# Substitutions in a minibinder against a BolA family regulator

The target is a BolA family transcriptional regulator from Pseudomonadota.

Target sequence: METSETSETSMVTPEDIKSWITEKLPCDYIELDGDGQHFQAVIVSPAFAGKNTIQQHRLVYDALGTRMHAQIHALSMKTYTPEDWAAR

Starting binder: QIYEYDIEMVSKNFTMEEVRNITEEVMKKEGFGYESHRQLPSDDKKNKRVFNLLHIETEEGEDVVKRVIKRLKNVFGKGFKVLSLRKLQ

Backbone model:
């Protein structure tokens, strides 16, 4: 049918990244966009409560694990607690 | 042999997109291809800072990492700090 030899075997999608994060991190809301190379995320999680931005970032990095070392080139993130998200 | 490093950094007075783009240009100038480095920038709006984790793969080891840091410091200026440098094995 369709032959897309270059895109199917190695292309990471926003949906892939969303799945990988939500497997490990409870999210009230998550939005992923990107073009396969540069991705942008908005992540709202109760797990971020009581943590500063660097600590919240580390939770996401840990959730991605080795995928951040091999499969994702660049992921820009905005992280929110549910409380901060509601007050935005 | 390929060595891997994680560098946690913070900068002030730049946007998240600027931090990403500047860092990518520095990596390009040091000869890193797209697949040999990765970034995870995040915006710390409360403190007007941008945090970035830079993952680097290199055959040259720590010397090239030190050159990258020096270039980043020169571009980002006074508000730039390296929070950690970790060699992964």

All structures and binding effects here are computed, not measured.

## Step 1: E24M/L40I/L88Y

With E24M/L40I/L88Y, the binder's predicted hold on the target loosens sharply. In the parent, here the starting design, helix residue E24 hydrogen-bonds to target H38 and H73, which methionine's side chain cannot replicate. L40, on strand 2, nestles among target H57, Y61, M68, L75 and M77, while L88 is peripheral. The mutant has no reliable bound structure, so the cause stays open.

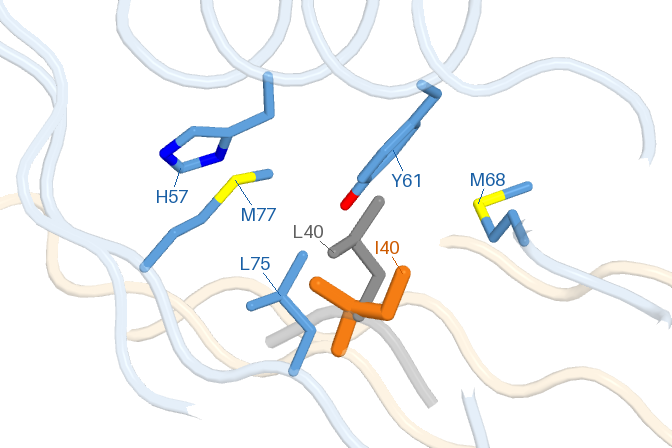
L40I beside target H57, Y61, M68, L75 and M77, with the old side chain gray, the new orange and target residues blue. Only one of the repeated predictions is pictured each time, with dashes for its possible hydrogen bonds; only those that persist from model to model count as bonds in the text.

## Step 2: E8P/E24Q/H55W

The E8P/E24Q/H55W mutant is expected to bind far less avidly than the parent. Its placement is uncertain. Proline removes the salt bridge from E8 to target R58 and may distort strand 1. Q24 lacks glutamate's charge, and W55 adds bulk where histidine meets target H69.

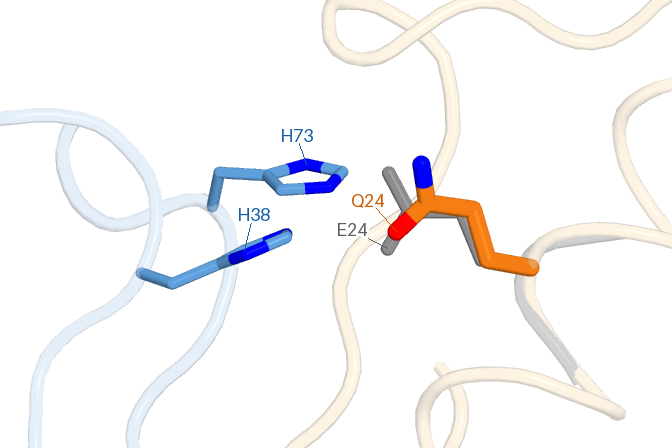
E24Q, overlaid on the parent's pose, with target H38 and H73.

## Step 3: L40M/F51V

Predicted affinity following L40M/F51V turns out higher. M40 keeps leucine's contacts and also reaches target V60, suggesting that a flexible, unbranched chain suits this largely hydrophobic pocket. On strand 3, the smaller V51 still touches target I54, now joined by binder L83.

These gains apparently outweigh binder R86 approaching the like-charged target R58 and some lost contacts, including the hydrogen bond from E24 to target H38. Both substitutions carry forward, their separate effects unknown.

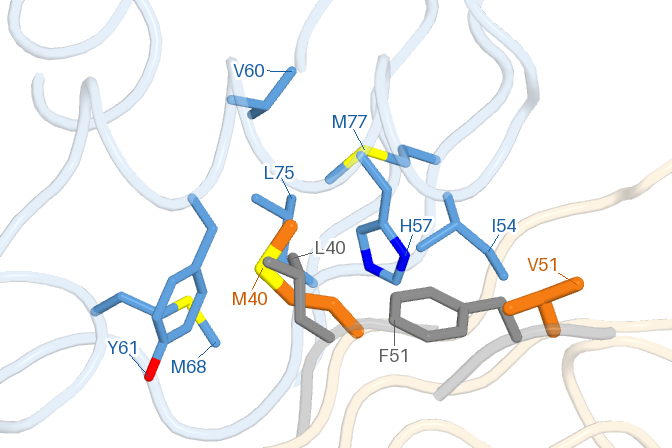
L40M/F51V with target I54, H57, V60, Y61, M68, L75 and M77.

## Step 4: R38N/D44E/L53S

With R38N/D44E/L53S, the modelled hold loosens greatly, and no dependable complex emerges. The parent's R38 hydrogen-bonds to the backbone of target H69, A70 and I72, a reach asparagine probably lacks. E44 lengthens the side chain bonded to target T53, and S53 gives up leucine's hydrophobic cover of target Y61.

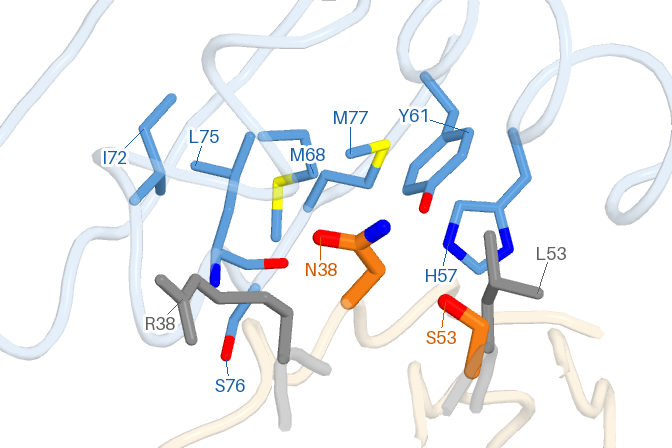
R38N/L53S, overlaid on the parent's pose, near target Y61, M68 and I72.

## Step 5: H55L/E57D

The H55L/E57D mutant should bind far less avidly than the parent, by prediction. On strand 3 of the parent, H55 rests against target H69, which binder E57 only grazes. Losing the ring may matter, but these modest contacts hardly explain why the binding mode becomes uncertain.

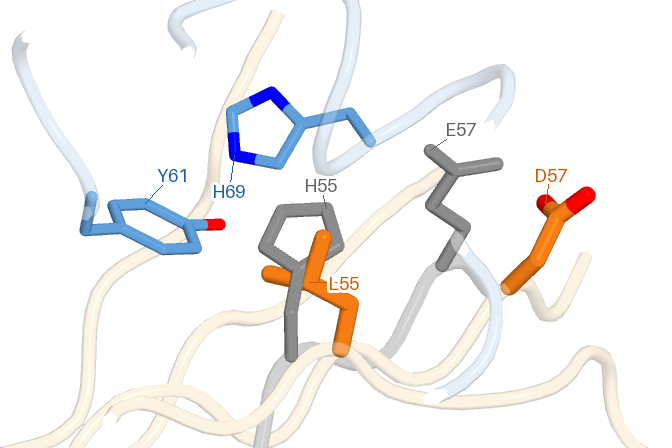
H55L/E57D, overlaid on the parent's pose, with target Y61 and H69.

## Step 6: V51I/R86I

Computed affinity following V51I/R86I turns out much lower. I51 enlarges the residue facing target I54, and I86 removes a positive charge near target R58 from strand 4. Both look benign, yet the mutant cannot be placed reliably, and the parent's contacts do not say why.

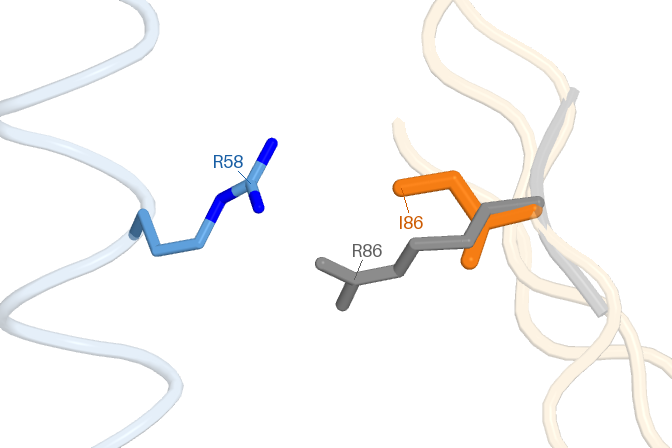
R86I, overlaid on the parent's pose, with target R58.

## Step 7: Y34N/R38L/M40S

With Y34N/R38L/M40S, the predicted hold loosens drastically, leaving no trustworthy pose. Loop residue 34 loses the ring that lies against target H73. Leucine cannot make the side-chain hydrogen bonds of R38, and serine is probably too small and polar for the pocket M40 fills.

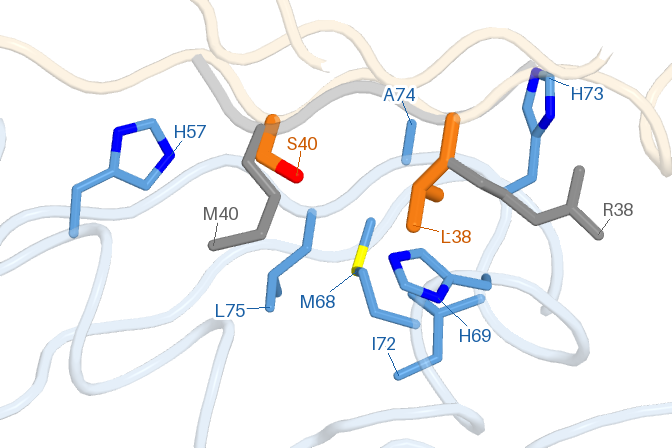
R38L/M40S, overlaid on the parent's pose, near target H57, M68, H69, I72 and L75.

## Step 8: E4A/R20K

The E4A/R20K mutant is predicted to bind much less avidly than the parent. Strand residue 4 has no lasting target contact in either form. On the helix, R20 hydrogen-bonds to target H38 and lies against both it and target A74; K20 only touches H38. Arginine's broad guanidinium group may therefore matter beyond its charge, though E4A could contribute indirectly.

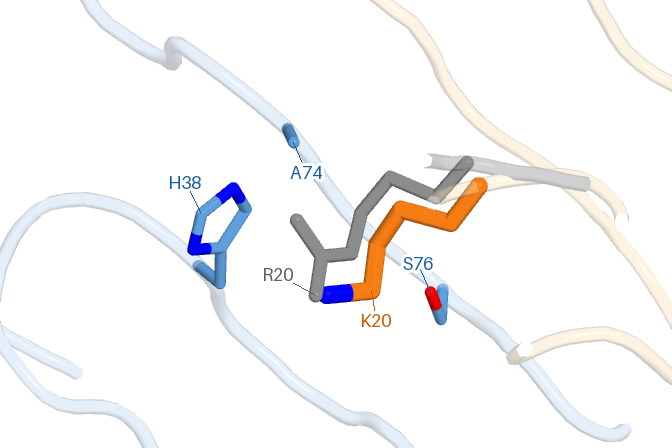
R20K with target H38, A74 and S76.

## Step 9: H37Y/R38M

Predicted affinity following H37Y/R38M turns out far lower, and the docking is unresolved. Y37 offers a larger ring where histidine meets target H73. M38 is long but cannot donate arginine's hydrogen bonds to the target backbone, a plausible but untested cause.

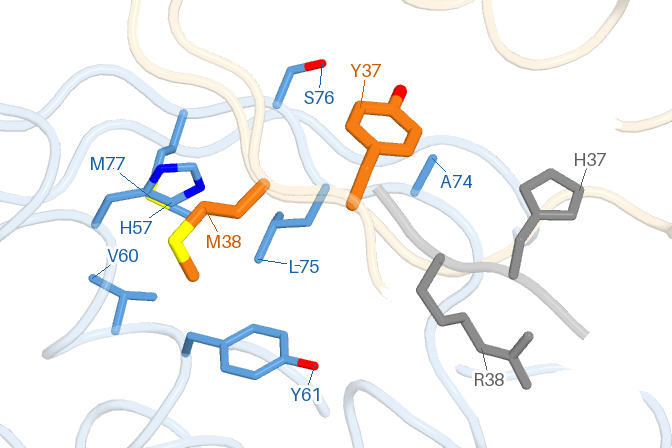
H37Y/R38M, overlaid on the parent's pose, near target Y61, A74 and L75.

## Step 10: R20Q/R38F/D44Q

With R20Q/R38F/D44Q, the computed hold loosens severely. The mutant lacks the arginines that engage target H38 and the backbone around target A70, and the aspartate bonded to target T53. Without a credible bound structure, these losses cannot be weighed separately.

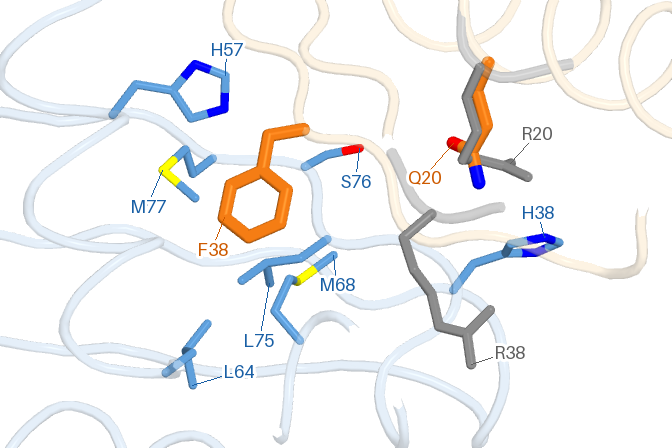
R20Q/R38F, overlaid on the parent's pose, near target H38, M68 and L75.

## Step 11: H37F

The H37F mutant is expected to bind more avidly than the parent. F37 keeps the contact with target H73 and restores a backbone hydrogen bond to it that the starting design had. Binder E24 regains its bond to target H38, while binder D6 and S42 settle against target Y61 and H57, respectively. Phenylalanine favors strands and may seat strand 2 better. H37F carries forward.

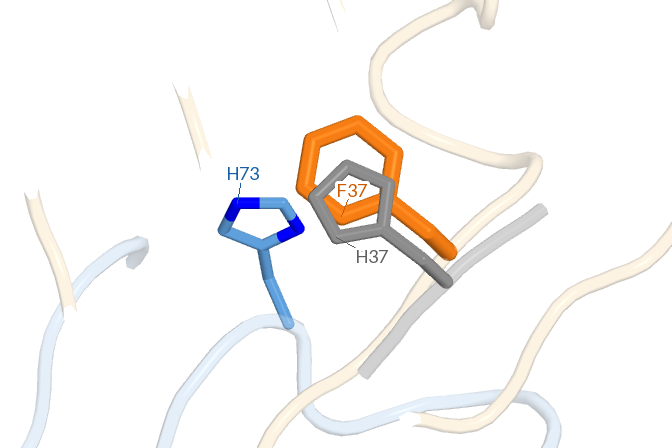
H37F with target H73.

## Step 12: Y34M/M40W/D44K

Modelled affinity following Y34M/M40W/D44K turns out far lower, with no well-defined binding mode. Tryptophan may overfill the pocket that accommodates M40. K44 reverses the charge beside target T53, and M34 replaces a ring touching target Q37 and H73.

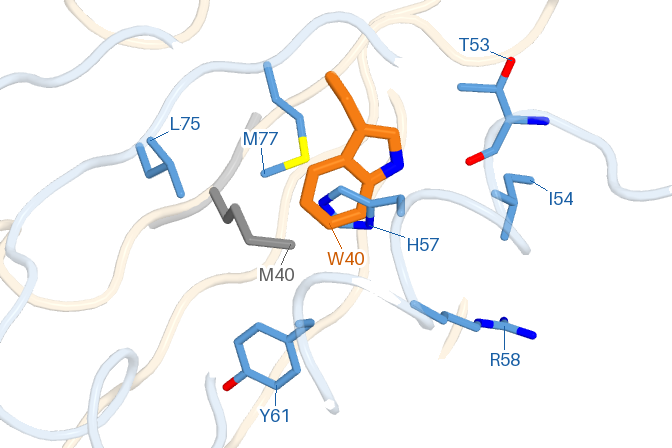
M40W, overlaid on the parent's pose, near target H57, Y61, L75 and M77.

## Step 13: E35T/H55F

With E35T/H55F, the predicted hold loosens. Loop residue 35 loses its faint touch on target A70, while F55 meets target H69 as histidine did. Binder Q39 gains contact with target A74, but binder D6 no longer lies against target Y61. These small shifts offer no clear explanation.

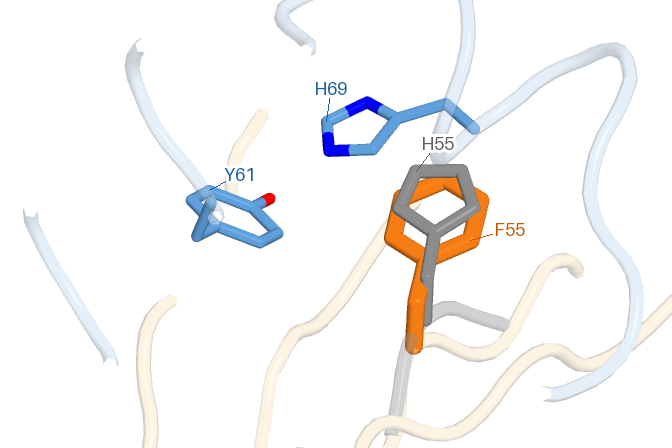
H55F with target Y61 and H69.

## Step 14: E8F/E35H/L83Q

The E8F/E35H/L83Q mutant is predicted to bind far less avidly than the parent. Its position on the target is doubtful. F8 cannot form the salt bridge to target R58, and Q83 puts a polar group where leucine meets target I54. Either seems likelier to matter than the peripheral E35H.

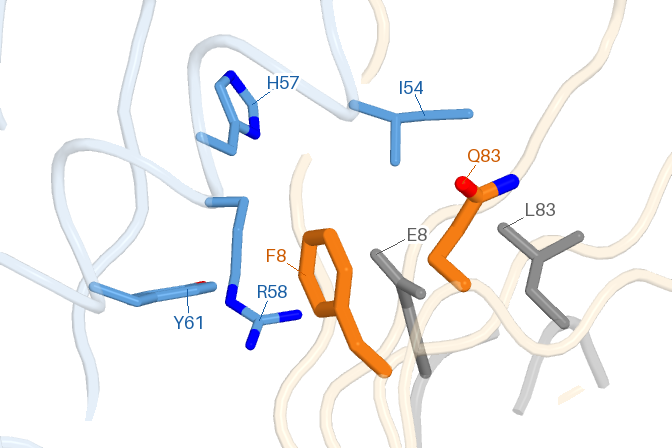
E8F/L83Q with target I54, H57, R58 and Y61.

## Step 15: Y34P/P41I/S42A

Computed affinity following Y34P/P41I/S42A turns out higher. I41 keeps the backbone pairing with target M77 and extends it to target L75. Unlike proline, isoleucine has a backbone NH and favors strands, which plausibly improves the pairing.

P34 sheds tyrosine's side-chain contacts but retains the backbone bond to target H73. A42 still touches target H57, without serine's bond to target M77, and binder R38 now also leans against target I72. All three substitutions carry forward, with the credit undivided.

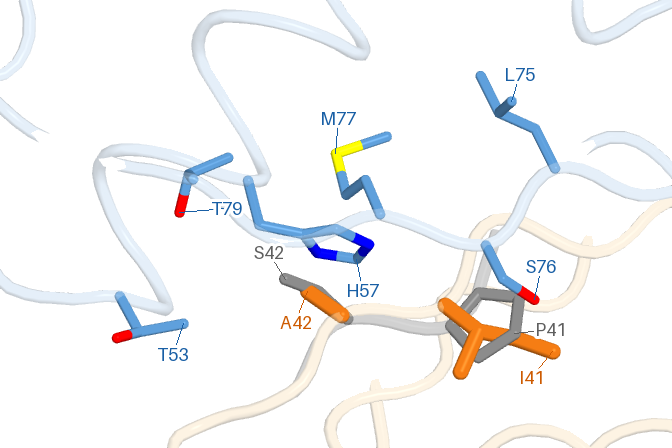
P41I/S42A with target T53, H57, L75, S76, M77 and T79.

## Step 16: D6L/A42S/L88N

With D6L/A42S/L88N, the modelled hold loosens. L6, on strand 1, touches target Y61 but lacks aspartate's hydrogen bond to it, and N88 no longer brushes target H69. S42 adds a bond to target H57, while binder R38 and M40 lose their packing with target I72 and L75, respectively. The new bond apparently does not offset the losses.

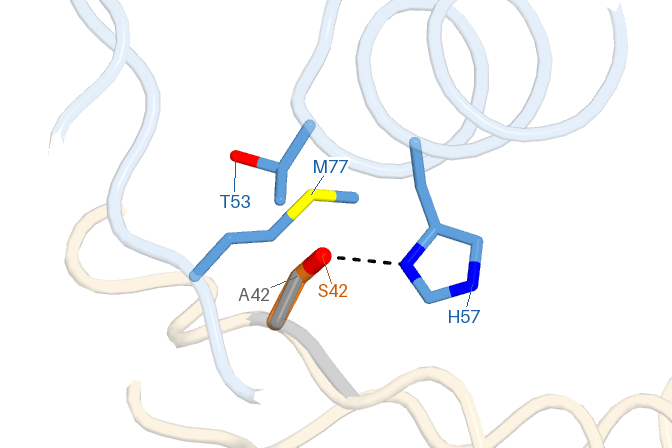
A42S with target T53, H57 and M77.

## Step 17: R38F

The R38F mutant is expected to bind less avidly than the parent. F38 gains contacts with target Y61, A74 and L75, but leaves target H69 and A70 and forfeits arginine's hydrogen bonds to the target backbone. Binder M16 loses target S76 and M77, and binder R20 its bond to target H38. Hydrophobic contact seems a poor exchange for this polar anchor, consistent with every earlier replacement of R38.

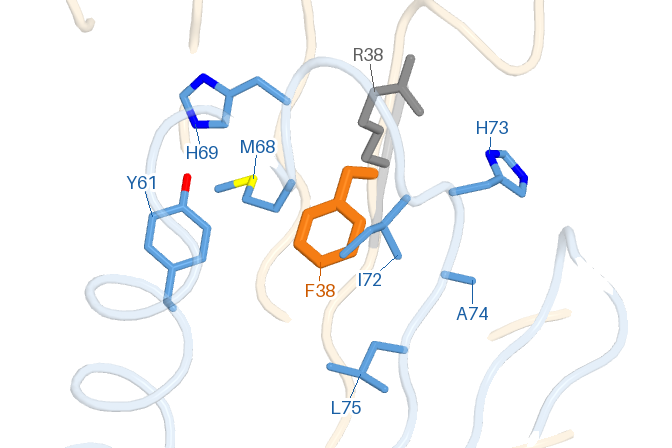
R38F with target Y61, M68, H69, I72, H73, A74 and L75.

## What this target wants

The best design comes from step 15 and carries Y34P/H37F/L40M/P41I/S42A/F51V. Its interface is modelled with confidence, and its predicted binding is far stronger than the starting design's.

Final binder: QIYEYDIEMVSKNFTMEEVRNITEEVMKKEGFGPESFRQMIADDKKNKRVVNLLHIETEEGEDVVKRVIKRLKNVFGKGFKVLSLRKLQ

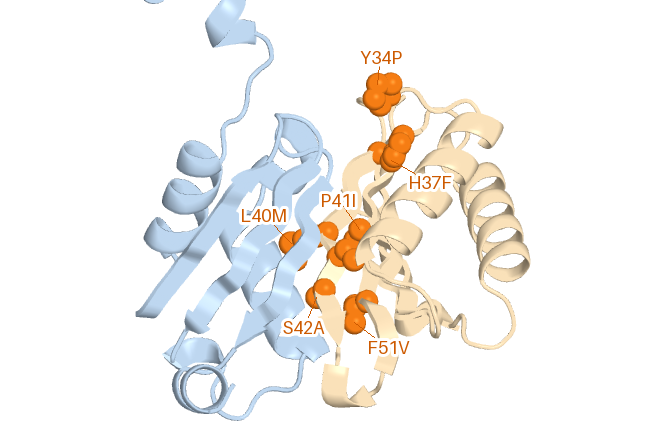
The final complex, with the target pale blue, the binder pale orange and side chains that differ from the start as orange spheres.

The predictions favor a binder strand whose backbone pairs with target H73, L75 and M77, here through Q39, I41 and D43. Along it, they favor phenylalanine at 37 against target H73, arginine at 38 bonding to the backbone of target H69, A70 and I72, and methionine at 40 in the pocket lined by target H57, V60, Y61, M68, L75 and M77. Only positions 37 and 38 were tested alone.

Around that strand, the favored design keeps polar partners: D6 for target Y61, E8 for target R58, R20 and E24 for target H38, and D44 for target T53. Hydrophobic V51 and L83 cover target I54, L53 meets target Y61, and M16 lies over target S76 to K78. Binder H55 stays against target H69.

The predictions disfavor trading the hydrogen bonds of R38 for hydrophobic bulk. More tentatively, since these changes came in combinations, they argue against tiny, branched or very large replacements for M40, proline at 41, lysine at 20, and removing the acids at 6, 8, 24 and 44.